Tuning a minibinder against a NIPSNAP domain

The binder covers a largely hydrophobic surface of a NIPSNAP domain-containing protein from Chloroflexota, where a helix lies beside several strands and their connecting loops. The binder has 77 residues and meets this surface with its third and fourth helices. All structures and outcomes here are a model's predictions, plausible but untested by experiment.

Target: MLFMLKETWPTKSSVDVGKVAVQILSMPLPSYVKMYGPFVTLGGDGIKVYTVYDAEKGHEEEWHKELMKQQAEHFGIEGFKSSVEVVLSVQDALPLVGLSL

Starting binder: SDEEELRRILRAAETDLAEFRRLARRFARRKGVSPRIAEFSISFIEGIFRALEASGDGDEADEEAALLFMKAFFSNS

Computed backbone of the complex, before any changes:
Amino acid sequence: MLFMLKETWPTKSSVDVGKVAVQILSMPLPSYVKMYGPFVTLGGDGIKVYTVYDAEKGHEEEWHKELMKQQAEHFGIEGFKSSVEVVLSVQDALPLVGLSL
Amino acid sequence: SDEEELRRILRAAETDLAEFRRLARRFARRKGVSPRIAEFSISFIEGIFRALEASGDGDEADEEAALLFMKAFFSNS
């Protein structure tokens, strides 16, 4: 199952976000999860980061809860915003509308 | 100082990403930073500089953010 993590914050909050990132990264990624990214862009509202996680079948809810816990570690960081969405690959999405690659 | 060295490393990221990676990895090893944190931070900083190049409109606040991230990633591990 693919999870899209989107994070945004104003540039002035970067030190606080960086400290949380180091804390999270100090823990090993579970063997049932693969990470793709970080993918970084800049905008008028500061820094935007996209990360994709692929959780193995049978671990989807466990990984979703862990992602939400990691976002909660940012509590109190000024202007920090995040979202976690379940997304489909093109290969998985097209059959739902009667198409294939 | 470590800050002066980090600023020198970041200047390499503006013009020579291969040199940036080499210098950043060397600094991370000297500071005892884990390879996972080091490689994540390198990819993150490369992403910032690629975004600055693509916009053609990056400012000093964005470059200062890159420095703050390097400090956070490499001074607390």

Each trial swaps binder residues in the baseline, the best design so far. The swaps are dropped unless the variant becomes the new baseline.

Trial 1 swaps isoleucine 37 to alanine, glycine 47 to leucine, leucine 52 to tryptophan and phenylalanine 73 to asparagine. On the target, Ile37 touches Leu25, Gly47 grazes Val40, Leu52 meets Leu42, and Phe73 covers Ala21 and Val22. The variant is predicted to engage far less strongly than the baseline. It finds no reliable placement, perhaps because it loses hydrophobic cover in some places and adds crowding in others.

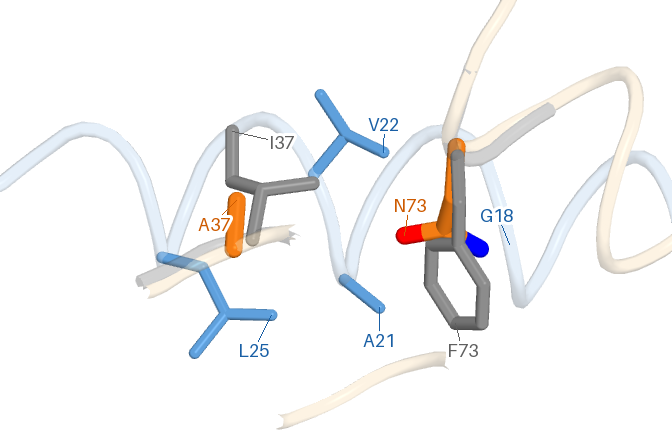
Phenylalanine 73 to asparagine and isoleucine 37 to alanine, overlaid on the earlier pose near target Ala21, Val22 and Leu25, with old side chains gray, new ones orange and target residues blue. Throughout, dashed lines are the polar contacts of just the one model drawn; the description keeps to bonds found in a majority of the models.

Trial 2 swaps alanine 72 to glycine, removing a methyl group that rests on target Gly18. The predicted effect is reduced engagement. The model cannot place this variant with confidence, so contacts offer no explanation.

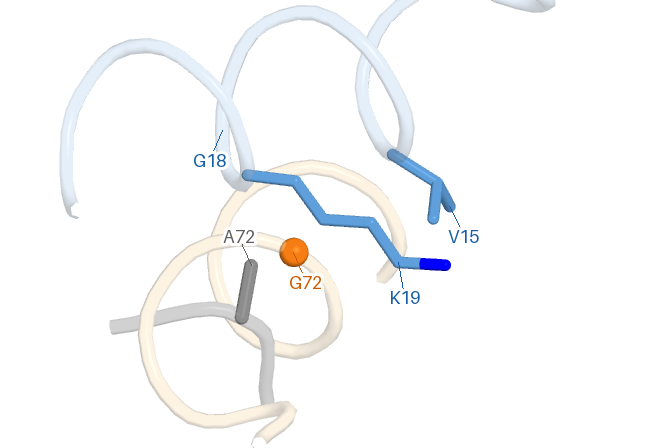
Alanine 72 to glycine, beside target Val15, Gly18 and Lys19.

Trial 3 swaps serine 43 to leucine, isoleucine 48 to leucine, aspartate 62 to phenylalanine and alanine 72 to threonine. On the target, Ser43 touches Pro38, Ile48 brushes Val40 and Leu42, Asp62 meets Leu42, and Ala72 meets Gly18. We'd expect stronger binding, and all four swaps enter the baseline. Leu43 keeps target Pro38, Leu48 settles against Val40 and Ile47, Phe62 spans Thr11, Leu42, Gly46 and Ile47, and Thr72 adds Lys19. Replacing a charge with a ring plausibly suits this greasy patch, though the credit cannot be divided.

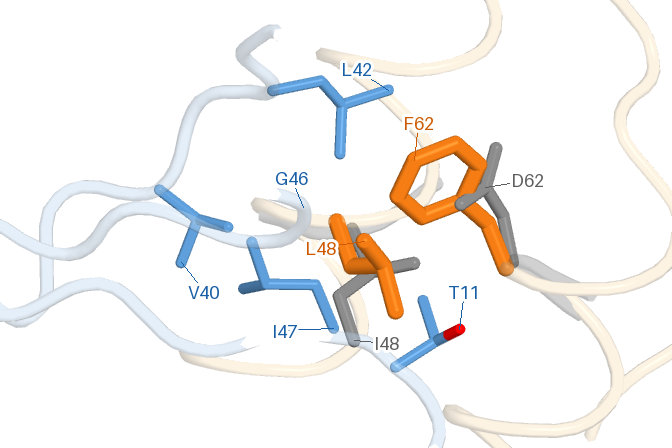
Aspartate 62 to phenylalanine and isoleucine 48 to leucine, among target Thr11, Val40, Leu42 and Ile47.

Trial 4 swaps glycine 47 to proline, where the binder skims target Val40. Computed binding shows a large loss against the baseline. No dependable pose emerges. Proline lacks the backbone hydrogen that a helix needs, so it probably distorts the third helix.

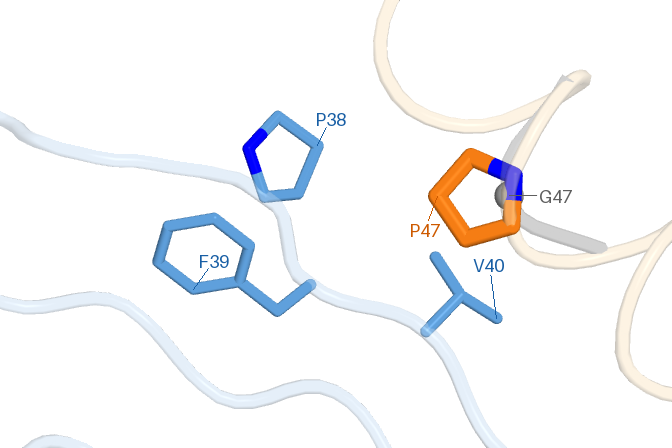
Glycine 47 to proline, overlaid on the earlier pose near target Pro38, Phe39 and Val40.

Trial 5 swaps leucine 48 to methionine, leucine 52 to serine, alanine 61 to glycine and alanine 65 to asparagine. The leucines cover target Val40, Ile47 and Leu42, while the alanines lie by Thr11. The variant is modelled to engage much less strongly. Its placement is uncertain, and the polar replacements may weaken the hydrophobic face.

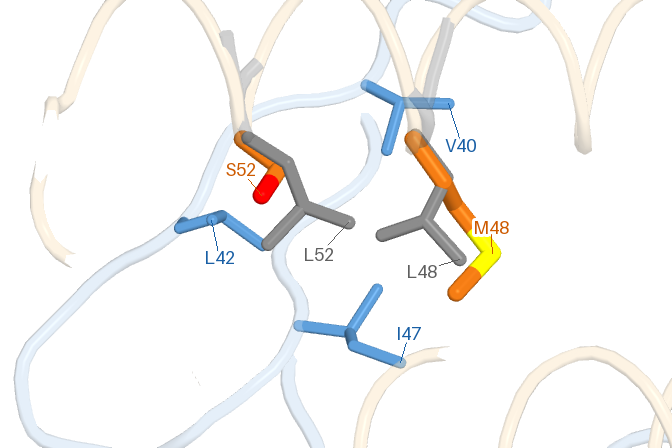
Leucine 48 to methionine and leucine 52 to serine, overlaid on the earlier pose near target Val40, Leu42 and Ile47.

Trial 6 swaps arginine 36 to lysine, phenylalanine 44 to lysine, glycine 47 to alanine and phenylalanine 62 to aspartate. Arg36 hydrogen-bonds to the target backbone at Leu25 and Met27. Phe44 sits among target Trp9, Val40, Ile47 and Val49, Gly47 skims Val40, and Phe62 spans Thr11, Leu42, Gly46 and Ile47. Predicted engagement is sharply reduced, with no trustworthy pose. Burying charges in place of two rings is a likely cost.

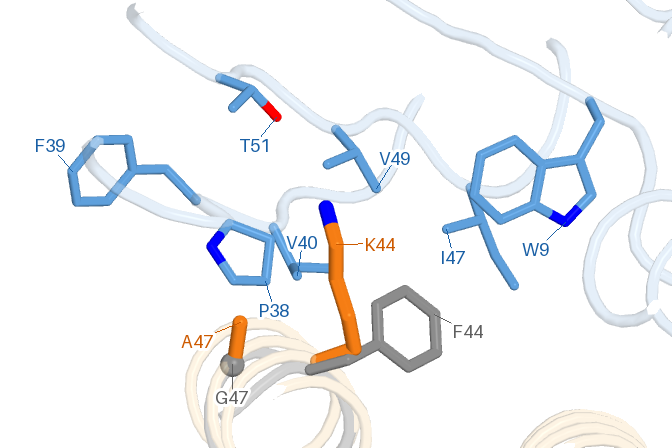
Phenylalanine 44 to lysine and glycine 47 to alanine, overlaid on the earlier pose near target Trp9, Val40, Ile47 and Val49.

Trial 7 swaps phenylalanine 44 to valine, changing only the ring among target Trp9, Val40, Ile47 and Val49. We'd expect far weaker binding than the baseline's. Valine merely grazes target Pro38 and Val40. Being hydrophobic is apparently not enough, since the side chain must also reach into the pocket.

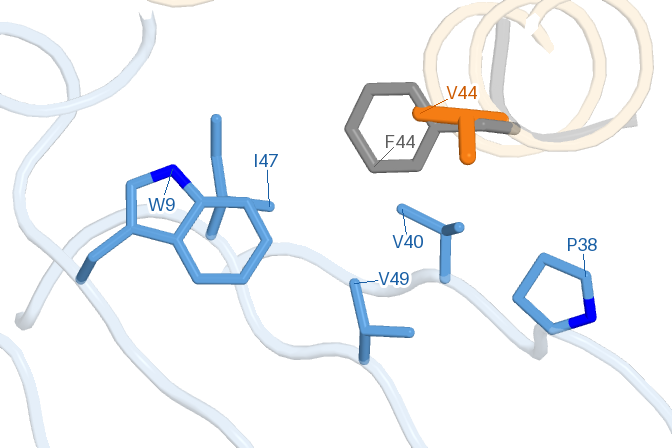
Phenylalanine 44 to valine, among target Trp9, Pro38, Val40, Ile47 and Val49.

Trial 8 swaps arginine 36 to glutamine, leucine 48 to arginine, alanine 51 to leucine and phenylalanine 73 to arginine. On the target, Arg36 bonds to the Leu25 and Met27 backbone, Leu48 meets Val40 and Ile47, Ala51 meets Thr41 and Leu42, and Phe73 covers Ala21 and Val22. The predicted result is a heavy loss of binding. The pose is unresolved, possibly because the new arginines face nonpolar surfaces.

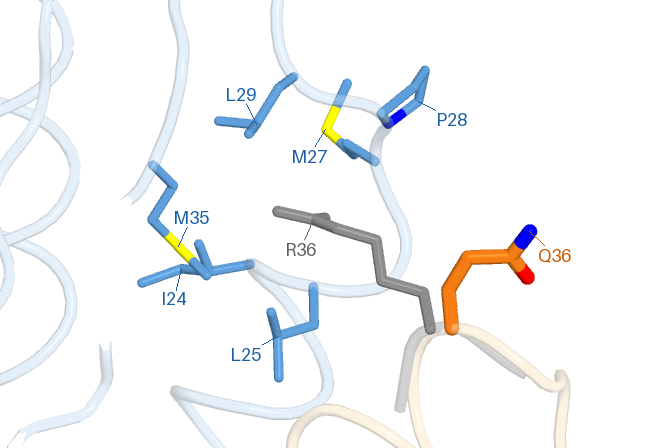
Arginine 36 to glutamine, overlaid on the earlier pose near target Leu25, Met27 and Leu29.

Trial 9 swaps threonine 72 to glycine, removing a side chain that presses on target Gly18 and Lys19. The variant is predicted to engage far more strongly and becomes the baseline. Gly72 makes only light contact, but the binder's Leu68 gains target Ser14, Phe69 gains Ala21, and Phe73 gains Leu25. Arg36 loses its bond to target Met27, and Phe40 leaves Met35. Removing bulk probably lets the two helices settle together. Glycine here fares worse in trial 2, so its benefit seems to depend on what it replaces and on the surrounding residues.

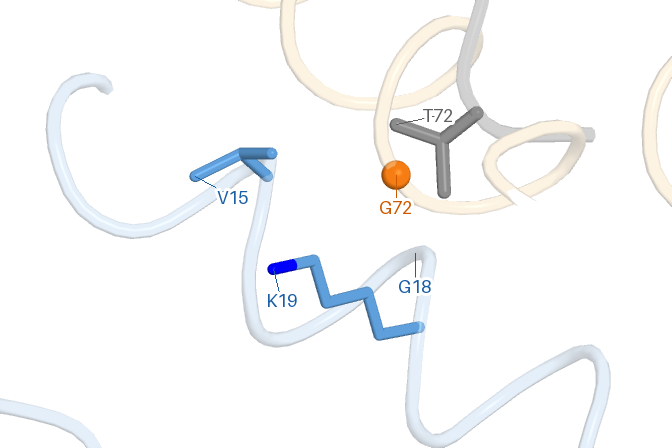
Threonine 72 to glycine, beside target Val15, Gly18 and Lys19.

Trial 10 swaps leucine 48 to isoleucine, alanine 61 to glutamate, glutamate 63 to isoleucine and phenylalanine 73 to isoleucine. On the target, Leu48 meets Val40 and Ile47, Ala61 grazes Thr11, and Phe73 covers Gly18, Ala21, Val22 and Leu25. Glu63 has no lasting contact. Modelled engagement is reduced. Glu61 gains a hydrogen bond to target Thr11, but Ile48 loses Ile47, and Ile73 loses Ala21 and Leu25. The lost packing may outweigh the bond.

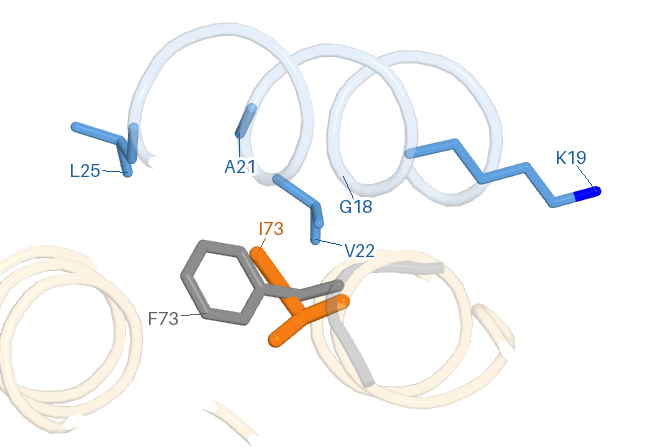
Phenylalanine 73 to isoleucine, facing target Gly18, Ala21, Val22 and Leu25.

Trial 11 swaps leucine 48 to isoleucine alone, against target Val40 and Ile47. We'd expect weaker binding. Ile48 only brushes target Val40 and Leu42, and the binder's Ala51 loses Thr41, although contacts appear elsewhere. Isoleucine branches closer to the backbone than leucine, which probably makes it a poorer fit.

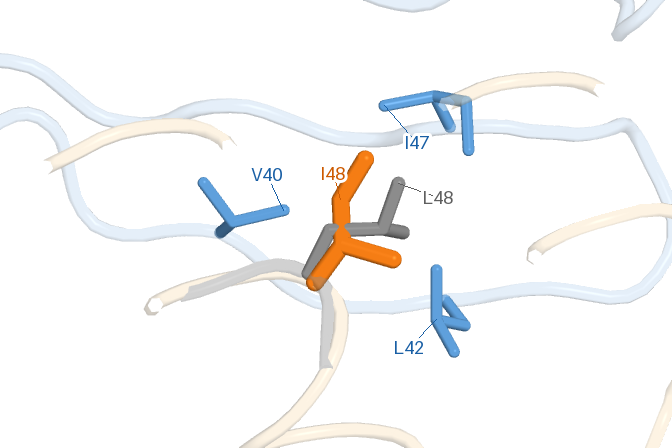
Leucine 48 to isoleucine, beside target Val40, Leu42 and Ile47.

Trial 12 swaps serine 55 to arginine, at a position just touching target Leu42. Computed binding falls well below the baseline's. Arg55 lies more fully against that leucine, so the contacts do not explain the loss. A bulky, charged group may be unwelcome there.

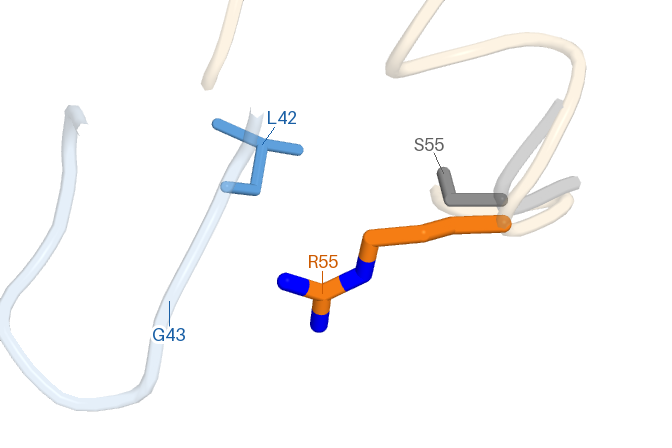
Serine 55 to arginine, beside target Leu42 and Gly43.

Trial 13 swaps phenylalanine 44 to tryptophan, phenylalanine 62 to glutamate, leucine 68 to phenylalanine and phenylalanine 73 to isoleucine. On the target, Phe44 fills the Trp9 pocket, Phe62 reaches from Thr11 to Leu42, Leu68 meets Ser14 and Val15, and Phe73 spans Gly18 to Leu25. The variant is predicted to engage far less strongly. Trp44 loses target Val49, Glu62 keeps only Leu42, Phe68 only Val15, and Ile73 only Gly18 and Val22. The fit appears to loosen throughout.

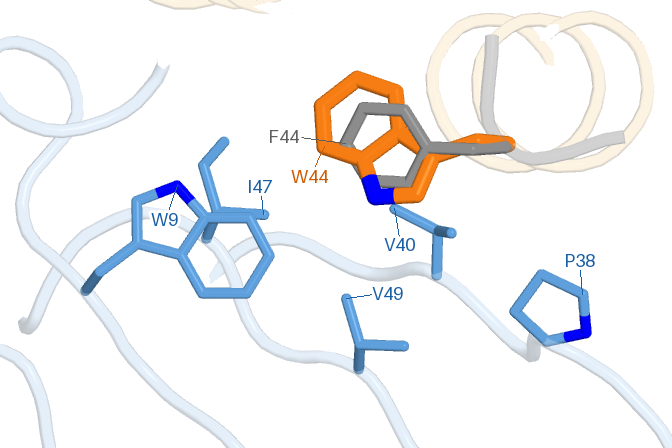
Phenylalanine 44 to tryptophan, among target Trp9, Val40, Ile47 and Val49.

Trial 14 swaps alanine 51 to valine, against target Thr41 and Leu42. The predicted effect is much reduced engagement. Val51 keeps target Thr41 but loses Leu42, suggesting that this close approach leaves little room for a branched side chain.

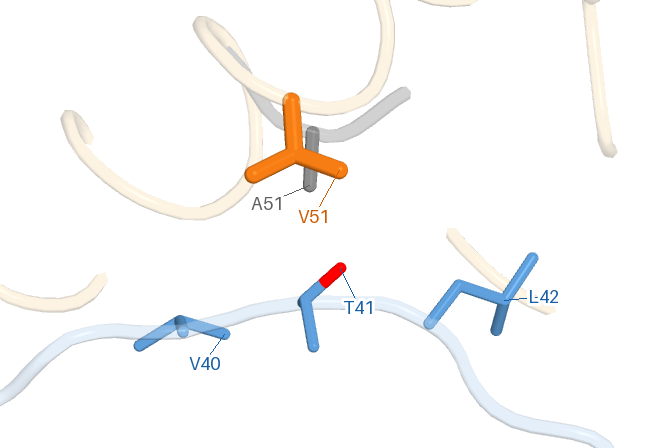
Alanine 51 to valine, beside target Val40, Thr41 and Leu42.

Trial 15 swaps arginine 36 to lysine, alanine 51 to tyrosine, leucine 52 to arginine and phenylalanine 73 to methionine. On the target, Arg36 bonds to the Leu25 backbone, Ala51 meets Thr41 and Leu42, Leu52 meets Leu42, and Phe73 spans Gly18 to Leu25. We'd expect far weaker binding. Lys36 keeps its bond and Tyr51 makes one to target Thr41, but both Tyr51 and Arg52 lose Leu42, while Met73 loses Ala21 and Leu25. Again, a new hydrogen bond seems not to repay lost packing.

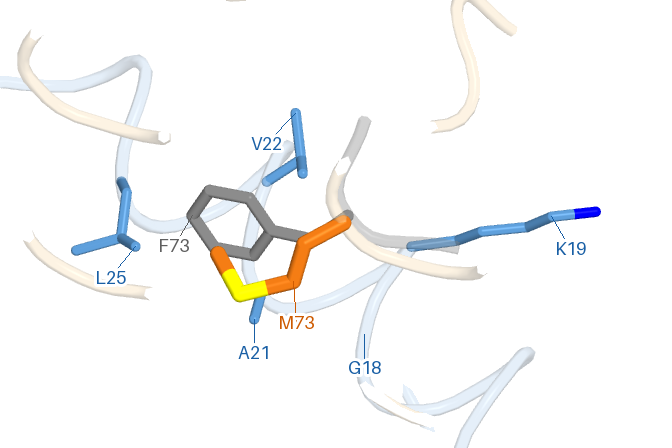
Phenylalanine 73 to methionine, facing target Gly18, Ala21, Val22 and Leu25.

Trial 16 swaps phenylalanine 40 to tyrosine, leucine 52 to methionine, phenylalanine 62 to isoleucine and phenylalanine 73 to isoleucine. On the target, Phe40 touches Leu25 and Pro38, Leu52 meets Leu42, Phe62 reaches from Thr11 to Leu42, and Phe73 spans Gly18 to Leu25. Modelled binding shows a loss. Tyr40 adds target Met35, but Met52 only grazes Leu42, and both isoleucines cover less than the rings they replace, which may be the larger effect.

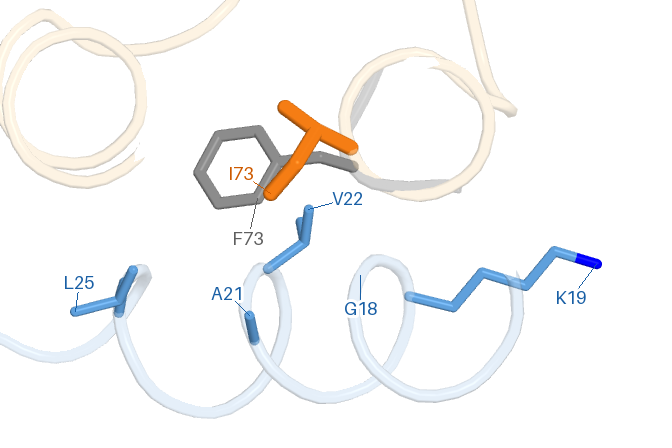
Phenylalanine 73 to isoleucine, near target Gly18, Ala21, Val22 and Leu25.

Trial 17 swaps leucine 52 to phenylalanine, leucine 68 to glutamate, phenylalanine 69 to tyrosine and serine 75 to methionine. On the target, Leu52 meets Leu42, Leu68 meets Ser14 and Val15, Phe69 covers Val17, Gly18 and Ala21, and Ser75 grazes Lys19. The variant is predicted to engage much less strongly. Phe52 keeps target Leu42, Glu68 keeps only Val15, Tyr69 shifts to Trp9 and Ser14, and Met75 loses touch. Added polarity may disturb the packing along the target helix.

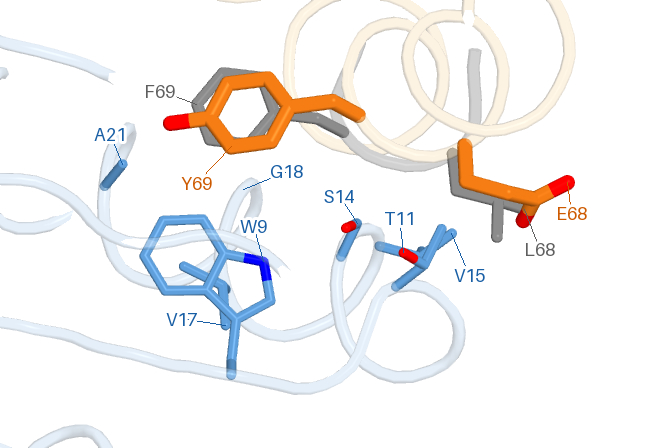
Phenylalanine 69 to tyrosine and leucine 68 to glutamate, near target Trp9, Ser14, Val15 and Gly18.

Trial 18 swaps asparagine 76 to proline, in a terminal loop with no lasting target contact. Computed engagement is greatly reduced. Pro76 also stays clear of the target, so contacts leave the result unexplained.

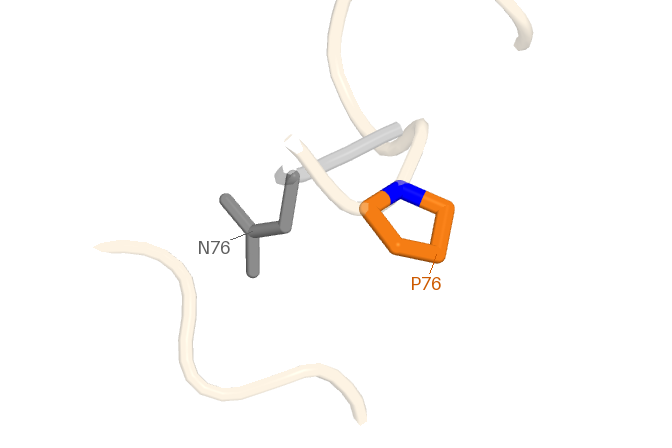
Asparagine 76 to proline, with no target residue near enough to draw.

The best design is the baseline from trial 9, confidently placed and predicted to bind far better than the start. It carries serine 43 to leucine, isoleucine 48 to leucine, aspartate 62 to phenylalanine and alanine 72 to glycine.

Final binder: SDEEELRRILRAAETDLAEFRRLARRFARRKGVSPRIAEFSILFIEGLFRALEASGDGDEAFEEAALLFMKGFFSNS

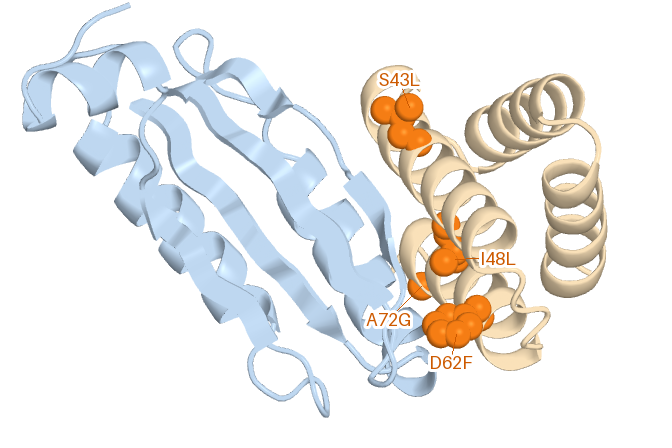
The final complex, with the target pale blue, the binder pale orange and side chains changed from the start as orange spheres.

The predictions favor a hydrophobic face with closely matched shapes. Single swaps give the clearest guidance: Phe44 for the target's Trp9 pocket, Leu48 against Val40 and Ile47, a small Ala51 by Thr41 and Leu42, and Gly72, in this setting, opposite Gly18. Grouped swaps suggest keeping Leu52 and Phe62 around target Leu42, and Leu68, Phe69 and Phe73 along the target helix. Ile37, Phe40 and Leu43 cover target Leu25 and Pro38, with Arg36 supplying a hydrogen bond to the backbone.

The predictions disfavor charges on these greasy patches, smaller replacements for the rings, extra bulk at binder positions 51, 55 and 72, and proline at 47 or 76.